# A nanobody against bacterial acylneuraminate cytidylyltransferase

The starting design is a 125-residue nanobody (VHH) that sits across several helices and a loop of a bacterial acylneuraminate cytidylyltransferase. All structures and binding changes here are computed by a model that assesses predicted interfaces; none is measured.

Target: MINGKKVIVIVPARGGSKGLPGKNMLPLCGKPLVAWPIAAATSCKLVDKVIVSTDDKEIAACAAEHGAEIPFLRPTVLATDEASSNDVVLHALRFLEARGEAFDIIVLLEPTSPLTEARDLESALEMLESHSALADAIVSVSRMEAFHPDYTMRITEVGLLRAYDNASKKPSRRQEIEPLYFLDGSLYISSVTAFYQYQTFYHQRTMPFVTPKWKSLEIDDFIDFICVEAILKHKEKLQNEVRN

Starting design: QVQLVESGGGSVQAGGSLRLSCVASGDTLRNYVVGWFRQAPGKEREGVAALLGGGSFLYYADSVKGRFTVSLDNAKNTVYLQMNSLKPEDTALYYCAAEDGDDYDYETGERDIYWGQGTQVTVSA

Co-folded model of the target and the binder:
């Protein structure tokens, strides 16, 4: 709870993953992948409820062992590639409301971003609350460096390089490049009222939560998994180097 | 235990409308997530639309948004799919499904999904 507002965390963990089969149950540094966002959420004192939305009974049992609540098994229509994370969140909120459980703030944590920590949730919730005149949502972003749009190219049908965005402007010097950010998937927060209104976390009243590079990785394939595992093994050193 | 019977399928020209009905017996649909699925020949079954019993949650696939409407009549224990502006791509066998939406007990609970037999929808060019 923050400023008298109730906070729910939803962790979506579908059983069917194409890029990395059984992804949510794969052990990452001794814990199932799904357990990482649960641990972050349950360790945050501002969080009032942590649920997992899954269509898979084995994932449900695992999530419950790690301290998440499982009020439902995810409906089959929402366990498909076509269904969005926003549809999953909306279903969960409405399900709980129909049973007399209402919340003021919704947090989405995805198991594919296991580097999000309880302090990130706490900081982002405090930032959102202190900026309530301007923002109804806060989402994580990371600074673009190597993949900046100024360096994005296409390969033509005849095998030549061309700029992706048709801008006539050539790549700027590094000291002149506008700082840009990408949605890194690590943290999404909204007021429930705004989420019902916009049915998305990203809209005109969304503010950024800037995350360090090492927290920006998502797990889509085995290479990503190796990279995140390596980061976790060196986490203490990374945290000491990321100082004010 | 719930049993589902679909009706209202048929043939229609592109741009036409059909209304599918799914009558439930054995239990009230209020406690279920009730949805429509379809399967075209040679394709996988896909979700089309769903509602949480009581009407507080609605889902539509992107391919049918703005054209299809799902609704529940609690007095008749019947879910409807109103299909407007039909396209040849909507041709499929349409299924009604009800999934237990009550509190899930992960230690003892099993997933209960009840399917109807399906009703054919054919949209000619």

Numbering is sequential along each chain and follows no antibody scheme. The binder's CDR2 covers a patch running from target V77 and L78 to the helix carrying D87, L90, H91 and R94. CDR3 follows the target loop from I70 to T76 and reaches A61 and A64, while framework F37 rests against target T76 and V77. Each mutant is compared with the working design, the best so far.

## E99A and R111L

Both positions are in CDR3. E99 lies against target P75 and T76, hydrogen bonding to the side chain and backbone of T76. R111 touches target L73 and hydrogen bonds to T76 and the backbones of D55 and R74.

The mutant scores far below the starting design, and the model cannot place it reliably. Neither new side chain can hydrogen bond, which probably matters, though their effects cannot be separated.

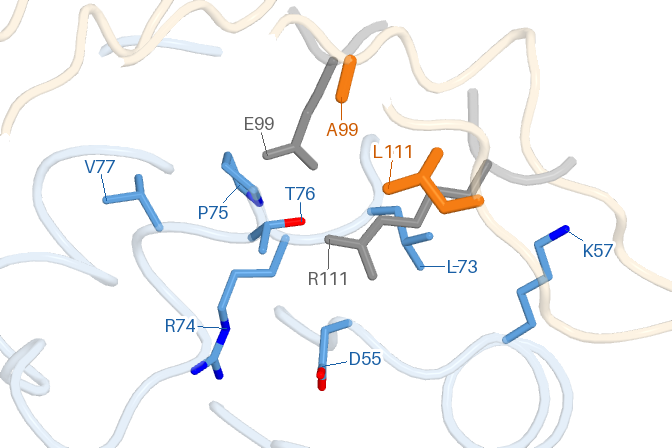
R111L and E99A overlaid on the earlier pose near target D55 and L73 to T76, with old side chains gray, new ones orange and target residues blue. These views use one predicted model apiece and draw its polar contacts as dashes; the description keeps to bonds found in a majority of the models.

## E99T and G101W

Here E99, the partner of target T76, becomes threonine, and CDR3's G101, which only grazes target F95, becomes tryptophan.

This pair ranks far worse, with no dependable pose. Threonine may be too short to keep glutamate's hydrogen bonds, or tryptophan may crowd the loop.

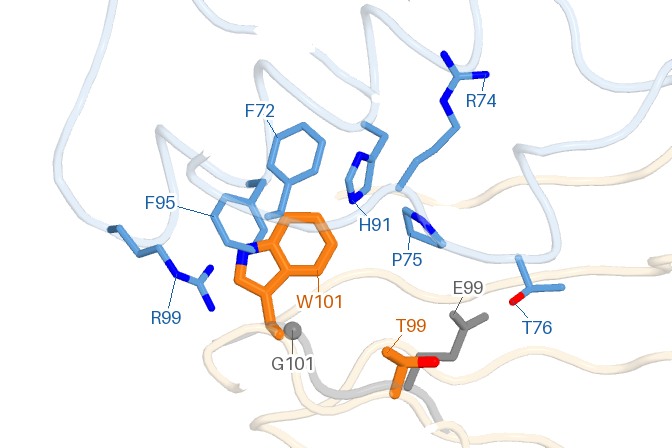
G101W and E99T overlaid on the earlier pose, near target P75, T76 and F95.

## D105H

D105, in CDR3, has no lasting contact with the target.

The ranking is essentially unchanged, and histidine finds no partner either. Elsewhere, binder E110 gains a salt bridge to target K57 and R111 a hydrogen bond to the target's L73 backbone, without net benefit. The starting design stays.

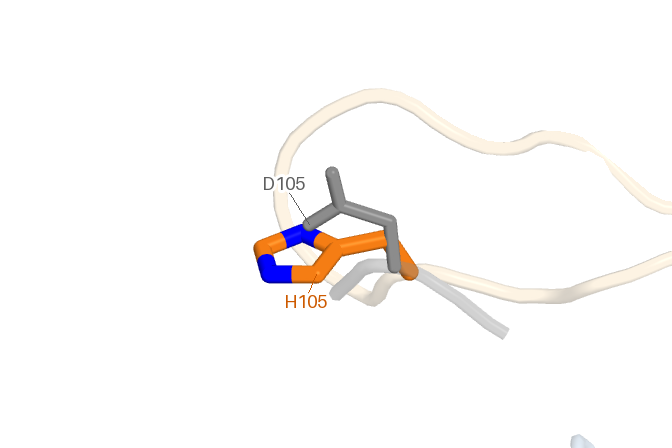
D105H, with no target residue near enough to draw.

## G101F and D103Y

Two CDR3 residues become aromatic. G101 brushes target F95, and D103 brushes P71 and F95.

The replacements are predicted to weaken binding. F101 does settle against target F95, but Y103 holds no stable contact. Losing glycine's flexibility or aspartate's charge could outweigh the added packing.

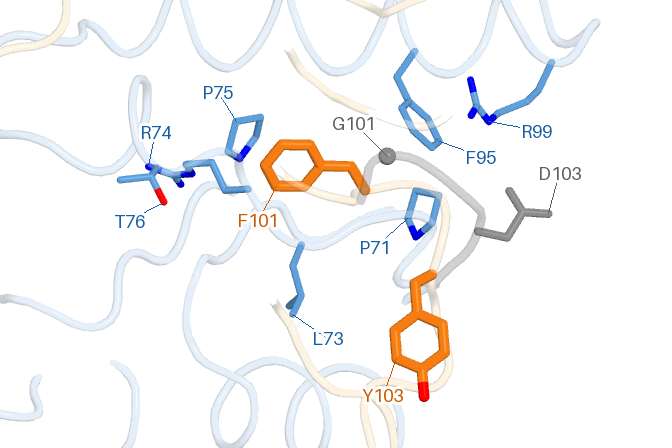
G101F and D103Y, near target P71, F95 and R99.

## Y59M and E99M

Methionine replaces both CDR2's Y59, which lies against target V77, L78 and D87, and E99, which hydrogen bonds to target T76.

By the model, this mutant is far less likely to bind, and its placement is uncertain. Methionine supplies neither a flat ring nor a carboxylate, and either loss could be responsible.

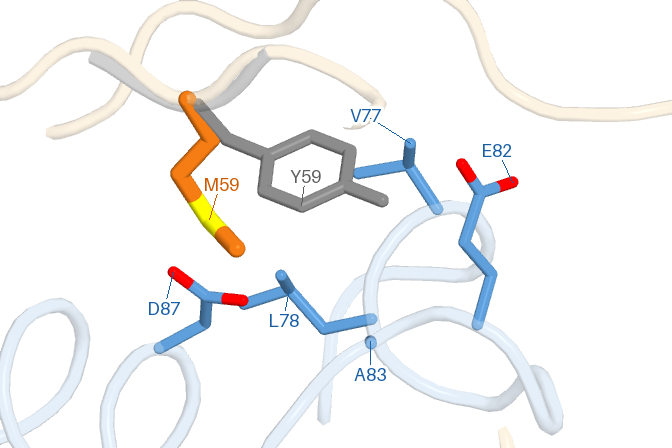
Y59M overlaid on the earlier pose, beside target V77, L78 and D87.

## G101L and D102I

G101 skims target F95, while its CDR3 neighbor D102 forms a salt bridge with target R99.

The mutant scores level with the starting design and is not kept. L101 nestles against F95, and I102 has no persistent contact. The salt bridge may be worth little, or the new packing may offset its loss.

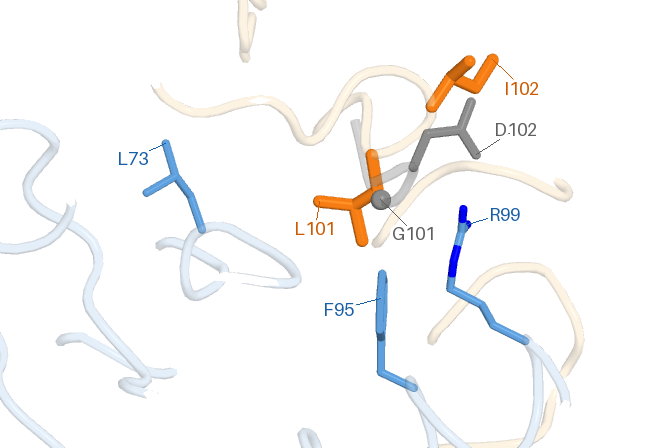
G101L and D102I, near target L73, F95 and R99.

## S56G

S56, in CDR2, rests against target R94.

Predicted binding holds about steady. G56 hydrogen bonds to R94 through its backbone, which suggests the serine side chain is dispensable. The working design keeps serine.

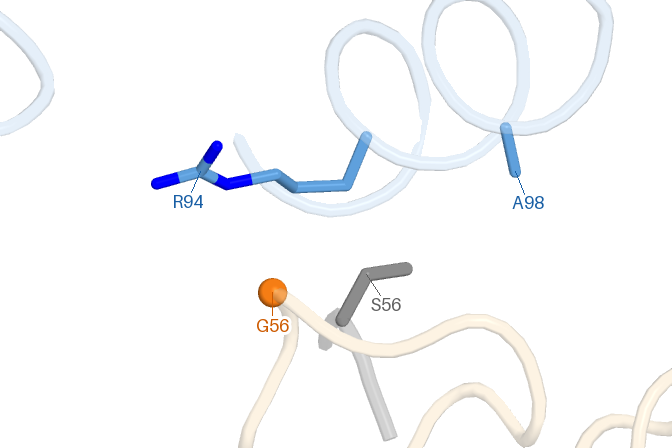
S56G, beside target R94 and A98.

## F57Y and D102V

CDR2's F57 sits among target L78, L90, H91 and R94. D102 carries the salt bridge to target R99.

The mutant ranks better and becomes the working design, with both replacements carried forward. Y57 keeps the contacts with L90, H91 and R94 and adds a hydrogen bond to target D87. Binder L52 now meets target P75, L78 and H91, while V102 only grazes F95 and R99. Tyrosine plausibly suits a nonpolar patch with an acid at its edge, although neither replacement is tested alone.

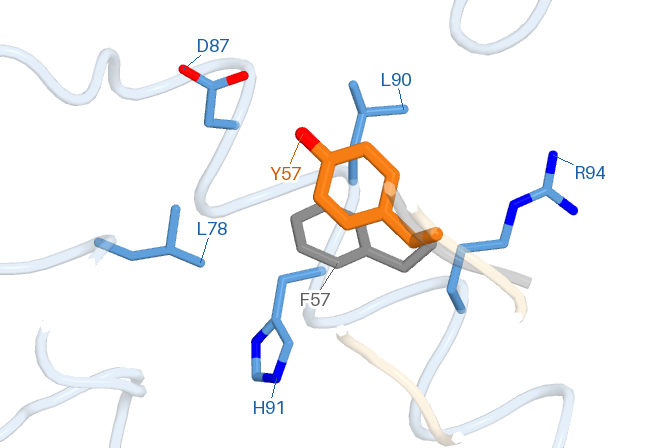
F57Y, among target L78, D87, L90, H91 and R94.

## V33D

V33, in CDR1, lies against target P75.

This replacement is predicted to strengthen binding and joins the working design. D33 still touches P75, with no new polar partner. Elsewhere, binder L52 gains contact with target V77, S56 with R94, and Y106 with A60. The interface may settle more closely, but the contacts do not explain why aspartate helps.

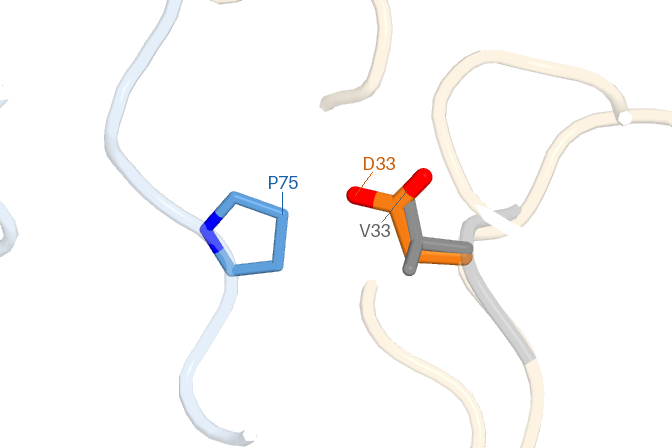
V33D, beside target P75.

## Y59S and V102I

Y59 now spans target V77, L78, A83 and D87. V102 lightly touches target F72, F95 and R99.

The pair scores far below the working design and yields no trustworthy pose. Shrinking Y59 is the likelier cause, since serine cannot cover the same surface and isoleucine at 102 was tolerated alongside G101L.

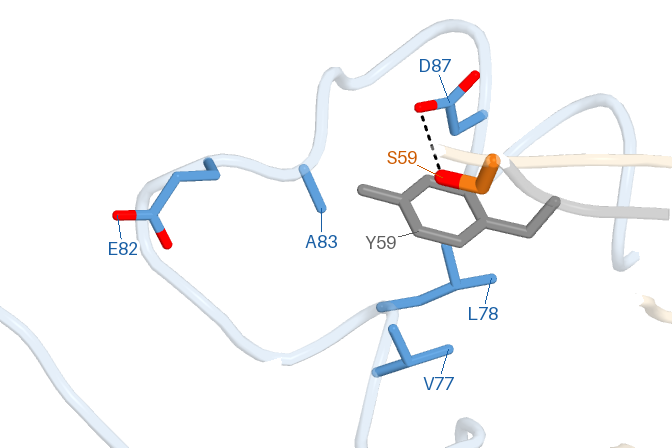
Y59S, near target V77, L78, A83 and D87.

## Y59D

Aspartate alone replaces the tyrosine covering target V77, L78, A83 and D87.

The mutant is far less likely to bind, by the model, which finds no convincing placement. This isolates position 59 as sensitive. Losing the ring probably uncovers nonpolar surface, and the new negative charge may also be repelled by target E82 and D87.

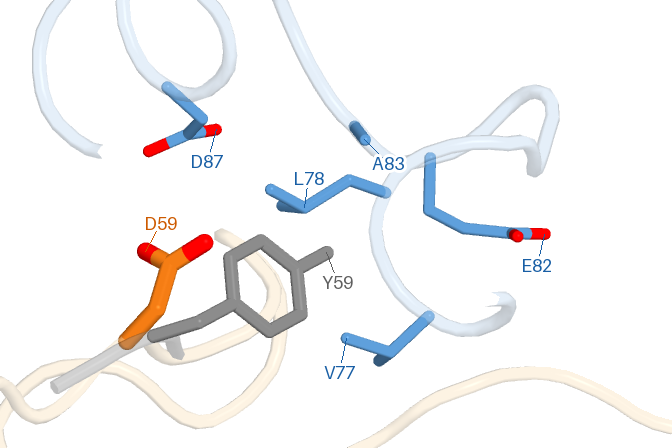
Y59D overlaid on the earlier pose, near target V77, L78, E82 and D87.

## Y106Q and I113N

In CDR3, Y106 lies across target A60, A61, A64 and I70, and I113 touches target T76.

The mutant ranks about even with the working design and is not adopted. Q106 just reaches A64 and N113 loses steady contact, while binder Y104 gains a backbone-to-backbone hydrogen bond with target P71. The lost contacts may be peripheral, or the new bond may compensate.

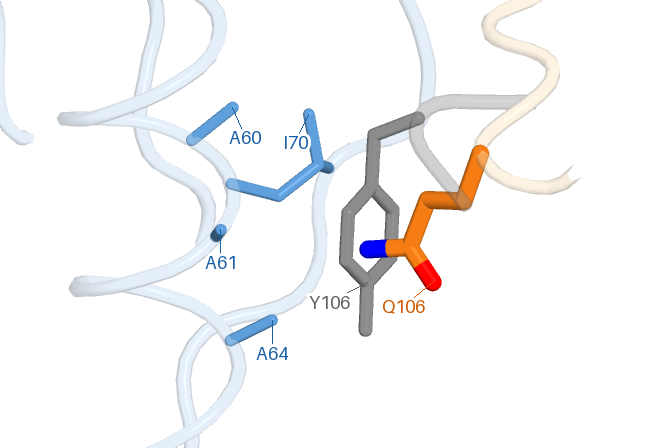
Y106Q, near target A60, A61, A64 and I70.

## Y57P and Y59K

Both CDR2 tyrosines change. Y57 hydrogen bonds to target D87 and meets L90, H91 and R94, while Y59 covers V77, L78, A83 and D87.

These replacements are predicted to weaken binding greatly, leaving the pose unresolved. Proline may distort the backbone, and lysine, despite the nearby target acids, lacks tyrosine's broad face.

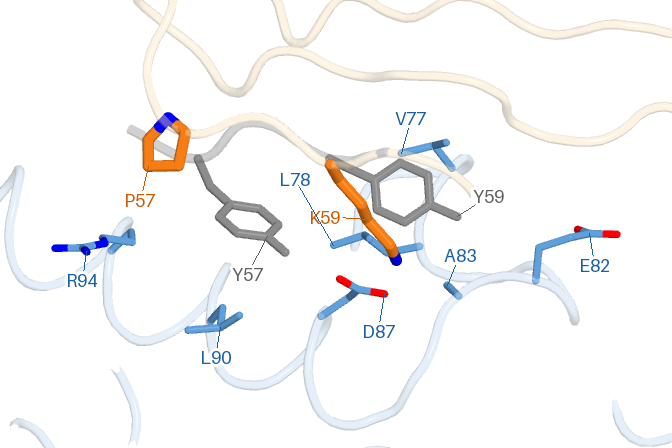
Y57P and Y59K overlaid on the earlier pose, near target V77, L78, D87, L90 and R94.

## D33A and S56D

D33 touches target P75, and S56 touches target R94.

The mutant ranks far worse and is set aside. A33 loses its hold on P75, and D56 only brushes R94 and A98, forming no salt bridge. Binder E44 also comes close to the like-charged target D81. Losing the favorable D33 may contribute, but the blame cannot be apportioned.

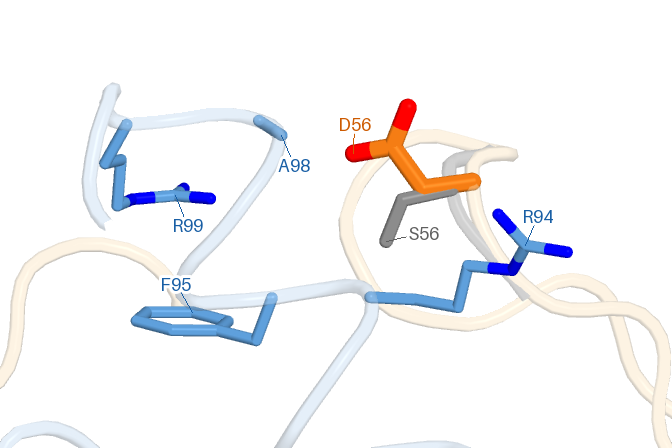
S56D, near target R94, F95, A98 and R99.

## The final design

The best design carries V33D, F57Y and D102V. It ranks far better than the start, and its predicted interface is confident.

Final design: QVQLVESGGGSVQAGGSLRLSCVASGDTLRNYDVGWFRQAPGKEREGVAALLGGGSYLYYADSVKGRFTVSLDNAKNTVYLQMNSLKPEDTALYYCAAEDGVDYDYETGERDIYWGQGTQVTVSA

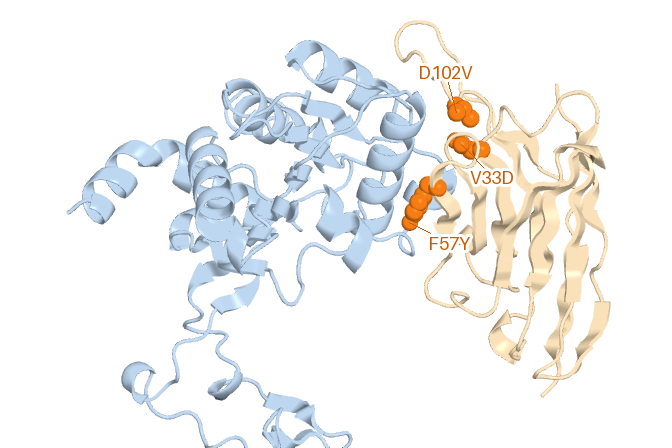
The final complex, with the target pale blue, the binder pale orange and side chains that differ from the start as orange spheres.

## What this target wants from a binder

The predictions favor two tyrosines in CDR2: Y59 covering target V77, L78 and A83, and Y57 lying along L90, H91 and R94 while hydrogen bonding to D87. Nonpolar L52 and F37 add cover around target V77. Beside target P75, the model prefers aspartate to valine at binder position 33.

The predictions also favor keeping binder E99, with its hydrogen bonds to target T76. Every mutant lacking it ranks far worse, although each carries a second replacement. Binder positions 102, 105, 106 and 113 appear more forgiving, and 56 accepts glycine.

The changes to avoid, by the model, are removing the ring at 59, combining D33A with S56D, and placing aromatics at both 101 and 103. Extra contact with target F95 brings no predicted gain in these mutants.